The binder covered a strongly acidic surface on a PadR family transcriptional regulator from Halobacteria. This surface ran from a loop and helix near the N-terminus, across the end of a later helix, to a pair of short strands and the start of the helix after them. Every structure and binding outcome described here was a computational prediction, and none was measured in an assay.

Target sequence: MRSDLSAAEVHELRQDVSKFQTRILEILAEEDRYGLAVKRELEDYYGEKVNHGRLYPNLDGLIDYGLVEKSQLDRRTNNYELTDAGRAFVENDLEWQNSHANEDNGGGE

Starting binder, a 115-residue nanobody: QVQLVESGGGLVQAGGSLRLSCAASGFTVSEKYMAWYRQAPGKEREWVAAIIRSGGRTKYADSVKGRFTISRDNAKNTVYLQMNSLKPEDTAVYYCYVVKKRSYWGQGTQVTVSA

Predicted starting complex, target first:
């Protein structure tokens, strides 16, 4: 319910977290995934190829910020999942976007 | 098992300095995002400073920039918050924070800055 991240920390991280990385966080908010699955979801979103040289440095950056945790599923496969902070970041970003974008929340119906 | 133990709080006059320590166990401090938060009576817990895993880059809340410095000592597996030019509004319980999969908090250390 209440986010562990403060508005000030989200603001500072938002300055460092790219839009591409935000999409990765949103993808992982649905469920944890291995790297190839993240790649395919991004390609579906952008309608173009996403290469390894772009994807994995961006995942590492998210791990650096404590928003994503990596674990090894086997010798060749790593799983990626949101941390509690990553989930809070996504939740705070959505609330921030809604407060700045419009006031139509459907819930009024 | 992750444990965070804060120390170094106390009573200090405005303009004074304190150094807080966060001794960590169950993980390596240089491999994780770590932060300090604070909570004053009746207020929301607020983020103060962070040290980012890669490269050791630091970030600060606007209210403490230029006065506070976060650092880590990998040999002691400890994170510090050097607080200079303290003001009464810095009065709060200060919490150490780490995130692995889950978020972990220390028990807190009280800082009281008298006018």
């Amino acid at each position: 319910m209440r986010s562990d991240l403060s508005a000030a920390e989200v603001h500072e991280l938002r300055q460092d977290v790219s839009k591409f990385q935000t999409r990765i966080l949103e993808i992982l908010a649905e469920e944890d995934r291995y790297g190839l699955a993240v790649k395919r979801e991004l390609e579906d979103y952008y309608g173009e190829k996403v290469n390894h040289g772009r994807l994995y440095p961006n995942l590492d950056g998210l791990i650096d910020y404590g928003l994503v945790e990596k674990s090894q599923l086997d010798r060749r496969t790593n799983n990626y999942e949101l941390t509690d902070a990553g989930r809070a970041f996504v939740e705070n970003d959505l609330e921030w976007q809604n407060s700045h974008a419009n006031e139509d929340n459907g819930g009024g119906e | 098992q992750v444990q965070l133990v804060e120390s170094g709080g106390g009573l200090v006059q405005a303009g004074g300095s304190l150094r807080l320590s966060c001794a960590a166990s169950g993980f390596t401090v240089s491999e994780k995002y770590m932060a300090w938060y604070r909570q004053a009576p009746g207020k929301e817990r607020e983020w103060v400073a962070a040290i980012i895993r890669s490269g050791g880059r630091t970030k600060y809340a606007d209210s403490v920039k230029g006065r506070f410095t976060i650092s880590r000592d990998n040999a002691k597996n400890t994170v510090y918050l050097q607080m200079n030019s303290l003001k009464p509004e810095d009065t709060a319980v200060y919490y150490c924070y780490v995130v692995k999969k889950r978020s972990y908090w220390g028990q807190g250390t009280q800082v009281t800055v008298s006018a």

Residues were numbered sequentially along each chain, with no antibody numbering scheme. Each round made substitutions in the reference, meaning the best design up to that point, and was compared with it. The starting binder was the first reference.

Round 1 tested R53Y/K59N, both in CDR2. R53 had rested against target I63 and D64, holding D64 through a salt bridge and a backbone hydrogen bond. K59 had lain against target E12 and formed salt bridges with E12 and D16. With R53Y/K59N in place, the binder was predicted to bind worse, and the pair was dropped. The variant could not be placed on the target with confidence. Losing two positive charges that faced carboxylates was a likely cause, although their shares could not be separated.

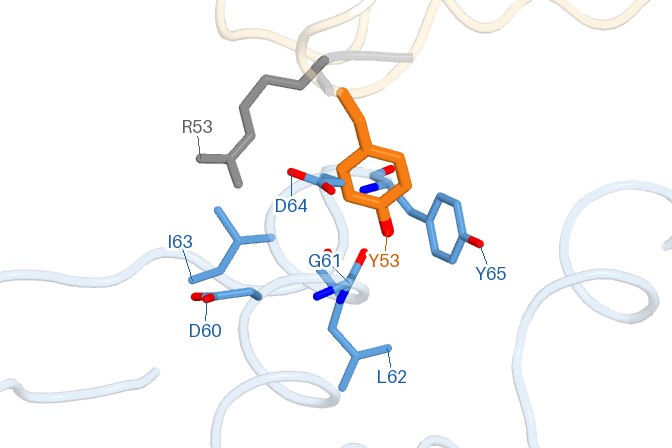
R53Y laid onto the reference pose near target I63, D64 and Y65, with the old side chain in gray, the new one in orange and target residues in blue. In every panel, a dashed line is a polar contact in that particular model; a bond that most other predictions lack is treated as absent in the text.

Round 2 made S54Y in CDR2, where the serine had sat against target D64. Here S54Y lowered predicted binding and was not kept. No reliable pose emerged, so the new contacts were unknown. An aromatic ring may have been too large for a site so close to the target.

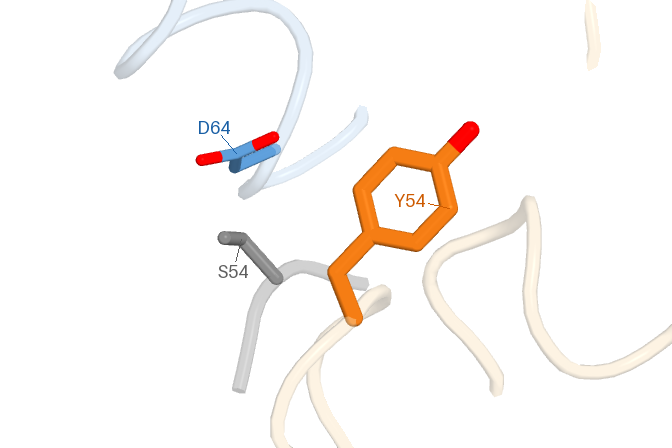
S54Y beside target D64.

Round 3 combined S54G in CDR2 with S103D in CDR3. S54 had touched target D64, and the backbone of S103 had hydrogen-bonded to target D84. The predicted change in binding for S54G/S103D was a decrease, and the reference stood. The modelled placement was uncertain. Glycine removed a small polar side chain while aspartate brought negative charge toward an acidic patch, and either could have contributed.

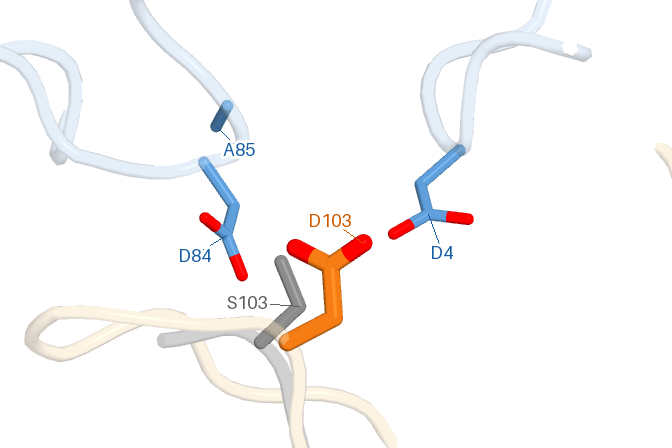
S103D laid onto the reference pose near target D4, D84 and A85.

Round 4 introduced I52W in CDR2, replacing an isoleucine that had packed against target D64 and Y65. Were the binder to take on I52W, the expected result would be a loss of binding, so it was set aside. The variant had no dependable pose. The much larger indole plausibly did not fit against the end of this target helix.

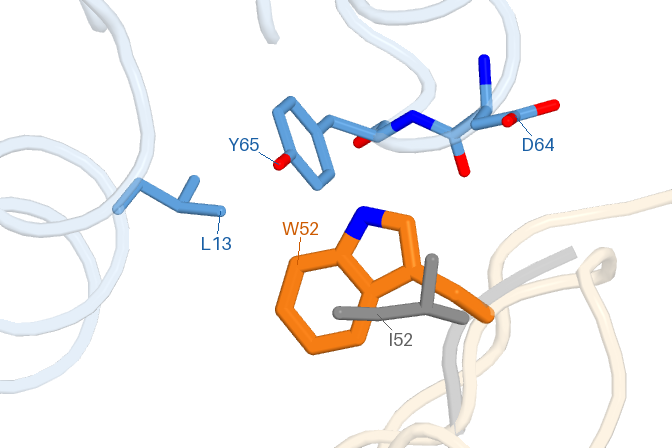
I52W laid onto the reference pose among target L13, D64 and Y65.

Round 5 tried R102N in CDR3, where the arginine had only grazed target D84. The predicted effect of R102N on binding, judged against the reference, was about neutral, and R102 stayed. Asparagine made equally marginal contact with D84. The arginine's charge had apparently contributed little, even next to an acidic residue.

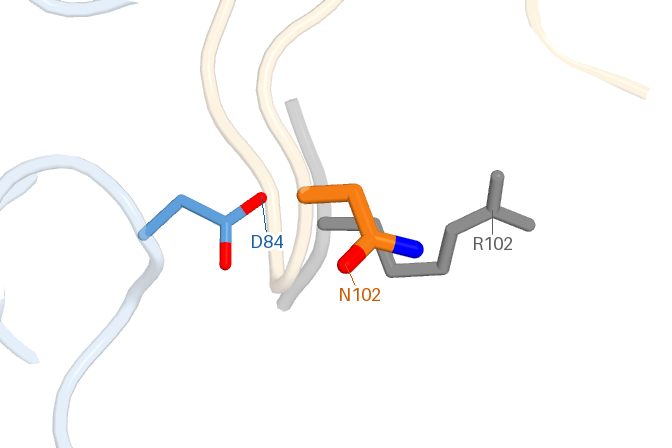
R102N beside target D84.

Round 6 made R57K in CDR2. The arginine had been in faint contact with target D16 and Y65. With R57K in place, the binder was predicted to bind better, and this design became the reference. The lysine only brushed Y65, while elsewhere binder S103 gained a hydrogen bond to target D4. The local contacts did not explain the gain, though a small shift in how the binder sat was possible.

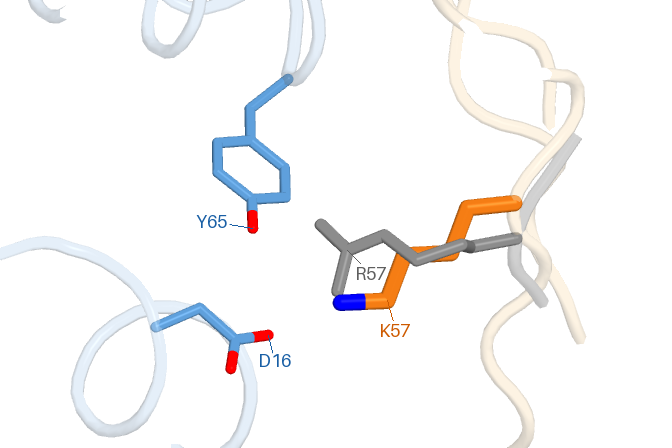
R57K near target D16 and Y65.

Round 7 returned to the arginine at the fringe of target D84, with R102H. Here R102H raised predicted binding, and it was carried forward alongside R57K. The histidine formed a hydrogen bond to D84. Since neither arginine nor asparagine had engaged that residue properly, the reach and orientation of the imidazole probably mattered more than charge or polarity alone.

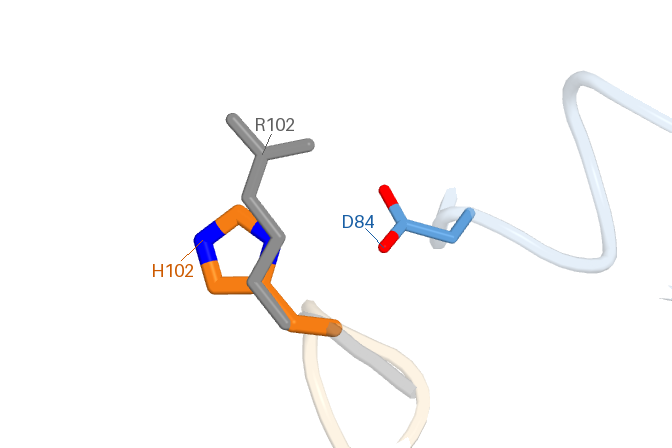
R102H beside target D84.

Round 8 tested I52H, again replacing the isoleucine that lay against target D64 and Y65. The predicted change in binding for I52H was a decrease, and it was discarded. Histidine kept the contact with Y65 but not with D64. Binder R53 lost its backbone hydrogen bond to D64 and gained a hydrogen bond to the backbone of target D60, while the backbone of binder S54 bonded to D64. The ring seemed to have nudged CDR2 into a less favorable arrangement.

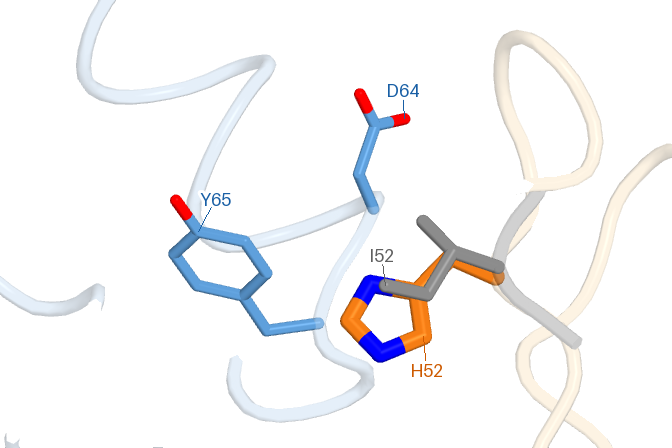
I52H next to target D64 and Y65.

Round 9 paired I52Q with H102N. I52 had packed on target D64 and Y65, and H102 had hydrogen-bonded to target D84. Were the binder to take on I52Q/H102N, the expected result would be a large loss of binding, so neither was kept. No trustworthy pose was found. Asparagine had already failed to bond to D84 in round 5, and a longer, polar side chain at binder position 52 may have added to the cost.

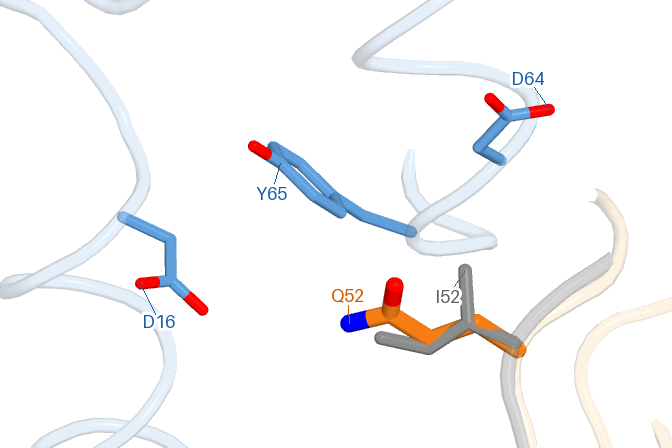
I52Q near target D16, D64 and Y65.

Round 10 made S103D on its own. In this reference, S103 had hydrogen-bonded to target D4 and, through its backbone, to target D84. The predicted effect of S103D on binding, judged against the reference, was a large reduction, and the serine stayed. The binding pose became uncertain. A carboxylate between two target aspartates would probably be repelled, which also fitted round 3.

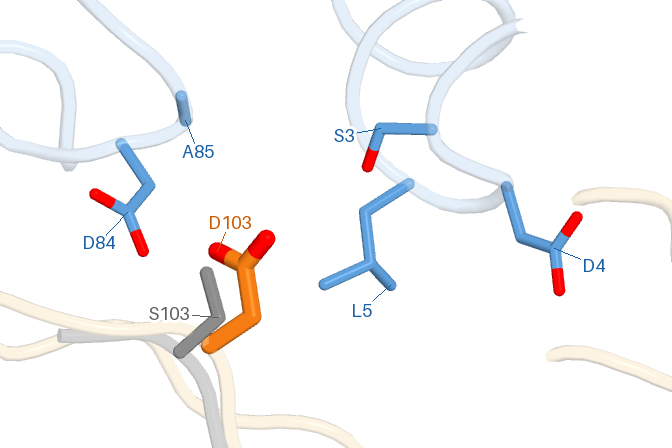
S103D among target D4, L5, D84 and A85.

Round 11 combined I52A in CDR2 with Y97K in CDR3. I52 had rested on target D64 and Y65, whereas Y97 had scarcely reached target D4 and A85. With I52A/Y97K in place, the binder was predicted to bind better, and both substitutions entered the reference. Alanine still packed against D64 and Y65, and K97 formed a salt bridge with target E9 and a hydrogen bond to the backbone of D4.

The surrounding contacts also shifted. Binder Y33 gained packing on target L13, Y37 gained packing on target E9, and K59 bonded to the backbone of target E12. In exchange, binder Y37, W47 and V99 lost contacts with target D4, S6 and T83, respectively. The new charge pair was an appealing explanation, but the smaller residue at position 52 may also have helped, and neither substitution was tested alone.

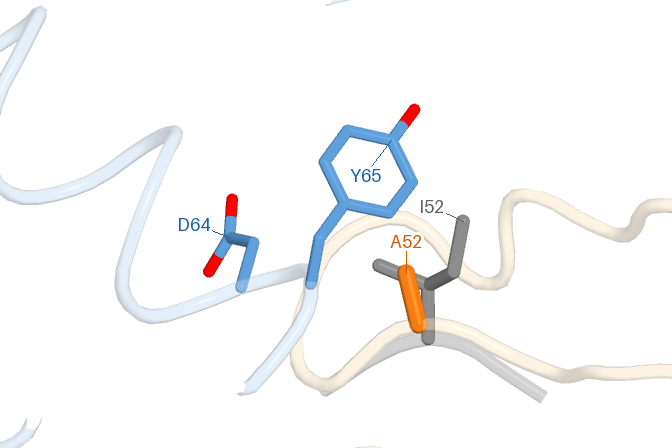
I52A next to target D64 and Y65.

Round 12 tested A52I/S54G in CDR2. A52 had packed against target D64 and Y65, and S54 by now hydrogen-bonded to D64. Here A52I/S54G lowered predicted binding, and the reference was unchanged. The restored isoleucine touched the same two target residues, but glycine made no consistent contact. The missing serine hydrogen bond was a plausible cause, though the extra bulk at position 52 could not be ruled out.

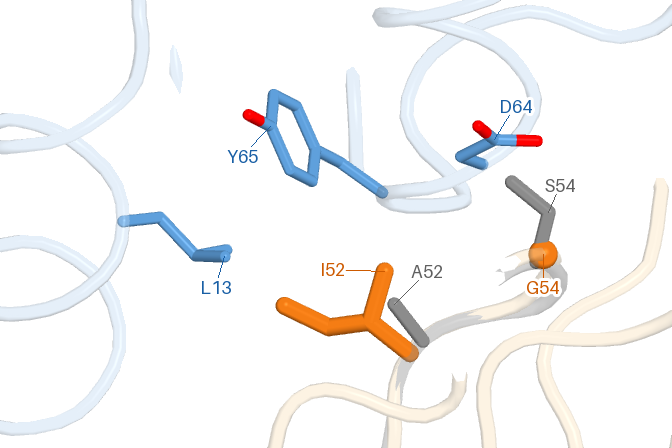
A52I/S54G near target L13, D64 and Y65.

Round 13 made A50Y in CDR2 and K101I in CDR3. A50 had made only glancing contact with target E9. K101 had lain along target E81 in a salt bridge, and had also hydrogen-bonded to the backbones of target L82 and D84. The predicted change in binding for A50Y/K101I was a large decrease, and the pair was dropped. The variant could not be positioned reliably. Isoleucine could not replace the lysine's charged contacts, and tyrosine may have crowded E9, so either could have been responsible.

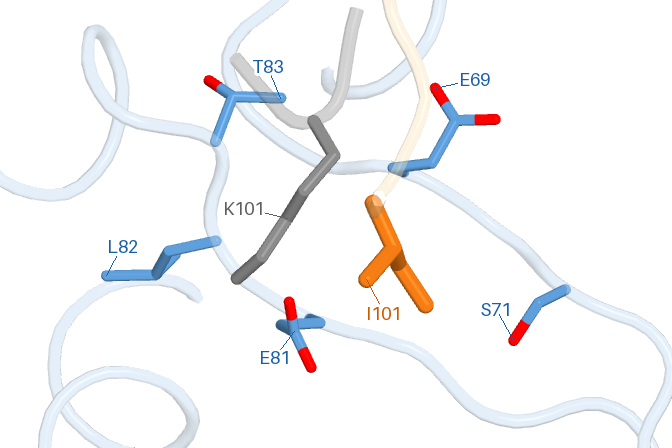
K101I near target E69, E81, L82 and T83.

Round 14 introduced K97N in CDR3, replacing the lysine that had paired with target E9 and bonded to the backbone of target D4. Were the binder to take on K97N, the expected result would be a large loss of binding, so K97 was retained. No convincing pose remained. Asparagine, shorter and neutral, probably could not link the two target sites, which suggested that this reference relied on the lysine.

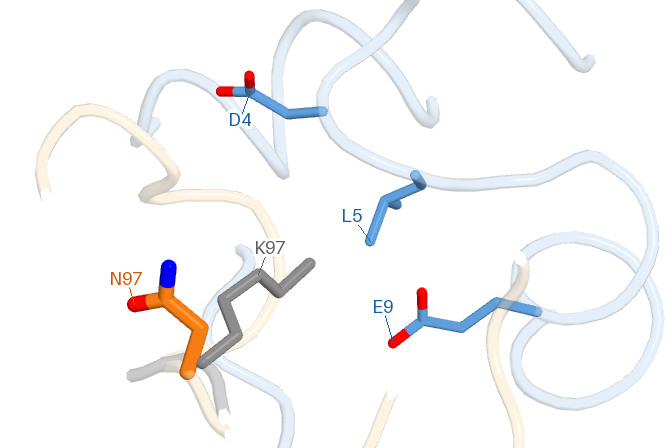
K97N laid onto the reference pose near target D4, L5 and E9.

Round 15 tried K59E in CDR2. The lysine had packed on target E12, hydrogen-bonded to its backbone and formed a salt bridge with target D16. The predicted effect of K59E on binding, judged against the reference, was a large reduction, and it was not adopted. The model gave no clear placement. Reversing the charge likely turned attraction to this acidic helix into repulsion, consistent with the decline when K59N was included in round 1.

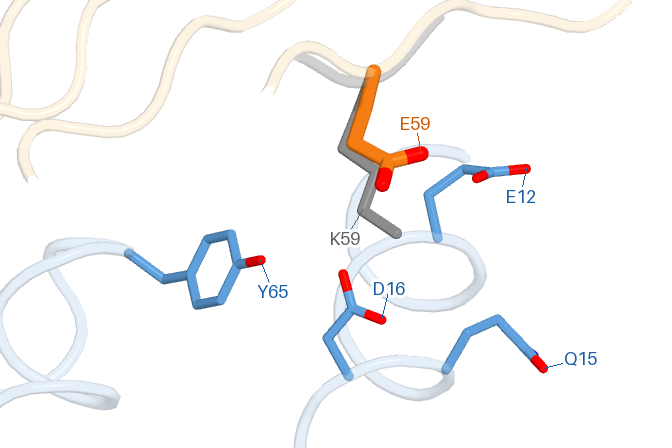
K59E laid onto the reference pose near target E12, Q15, D16 and Y65.

Round 16 made Y33F in CDR1. The tyrosine had hydrogen-bonded to target E9 and packed against target E9, L13, Y65 and G66. With Y33F in place, the binder was predicted to bind far worse, and Y33 stayed. Phenylalanine kept the packing on Y65 and G66 but lost both E9 and L13. Because only the hydroxyl was removed, its bond to E9 appeared to hold the ring across the two target helices.

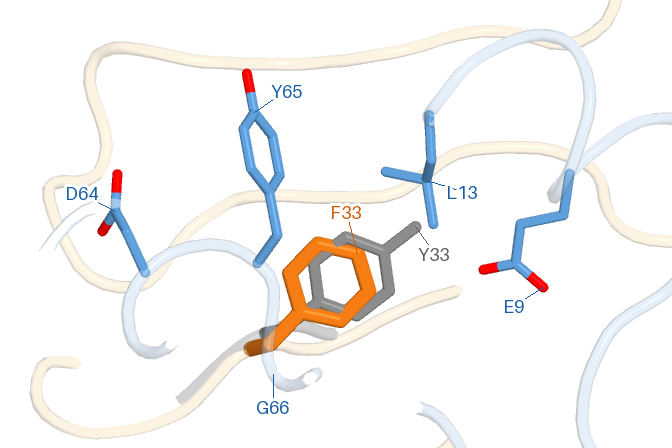
Y33F among target E9, L13, Y65 and G66.

The best design overall came from round 11 and carried I52A/R57K/Y97K/R102H. It was predicted to bind far better than the starting binder, with moderate confidence in the modelled interface.

Final sequence: QVQLVESGGGLVQAGGSLRLSCAASGFTVSEKYMAWYRQAPGKEREWVAAIARSGGKTKYADSVKGRFTISRDNAKNTVYLQMNSLKPEDTAVYYCKVVKKHSYWGQGTQVTVSA

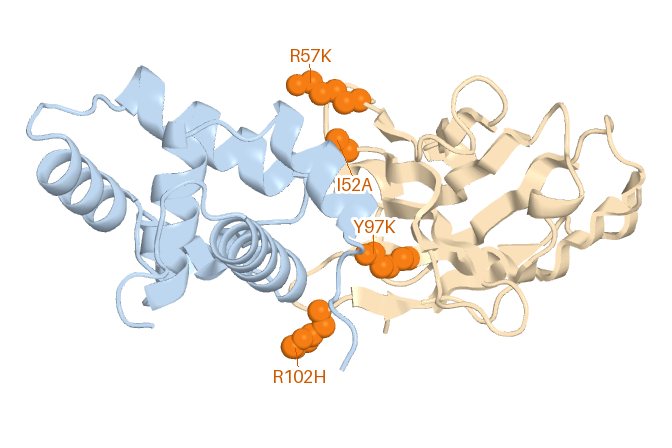
The whole final complex, with the target in pale blue, the binder in pale orange and the side chains that differ from the start as orange spheres.

Taken together, the predictions favored a binder that met this target's carboxylates with well-placed positive charges and hydrogen-bond donors. Target E9 was central, engaged by binder Y33 and K97 and by framework Y37, with framework W47 packed alongside. Single substitutions gave the clearest support for tyrosine at binder position 33, lysine at 97 and lysine at 59, the last facing target E12 and D16. Histidine at binder position 102 suited target D84, and lysine was preferred to arginine at 57 for less clear reasons. Binder R53 and K101 formed salt bridges with target D64 and E81, but each was changed only as part of a pair.

Against target D64 and Y65, the predictions favored a compact aliphatic residue at binder position 52 and a serine at 54. They disfavored rings at either position, acidic side chains at binder positions 59 and 103, and the removal of the hydroxyl at 33 or the charge at 97.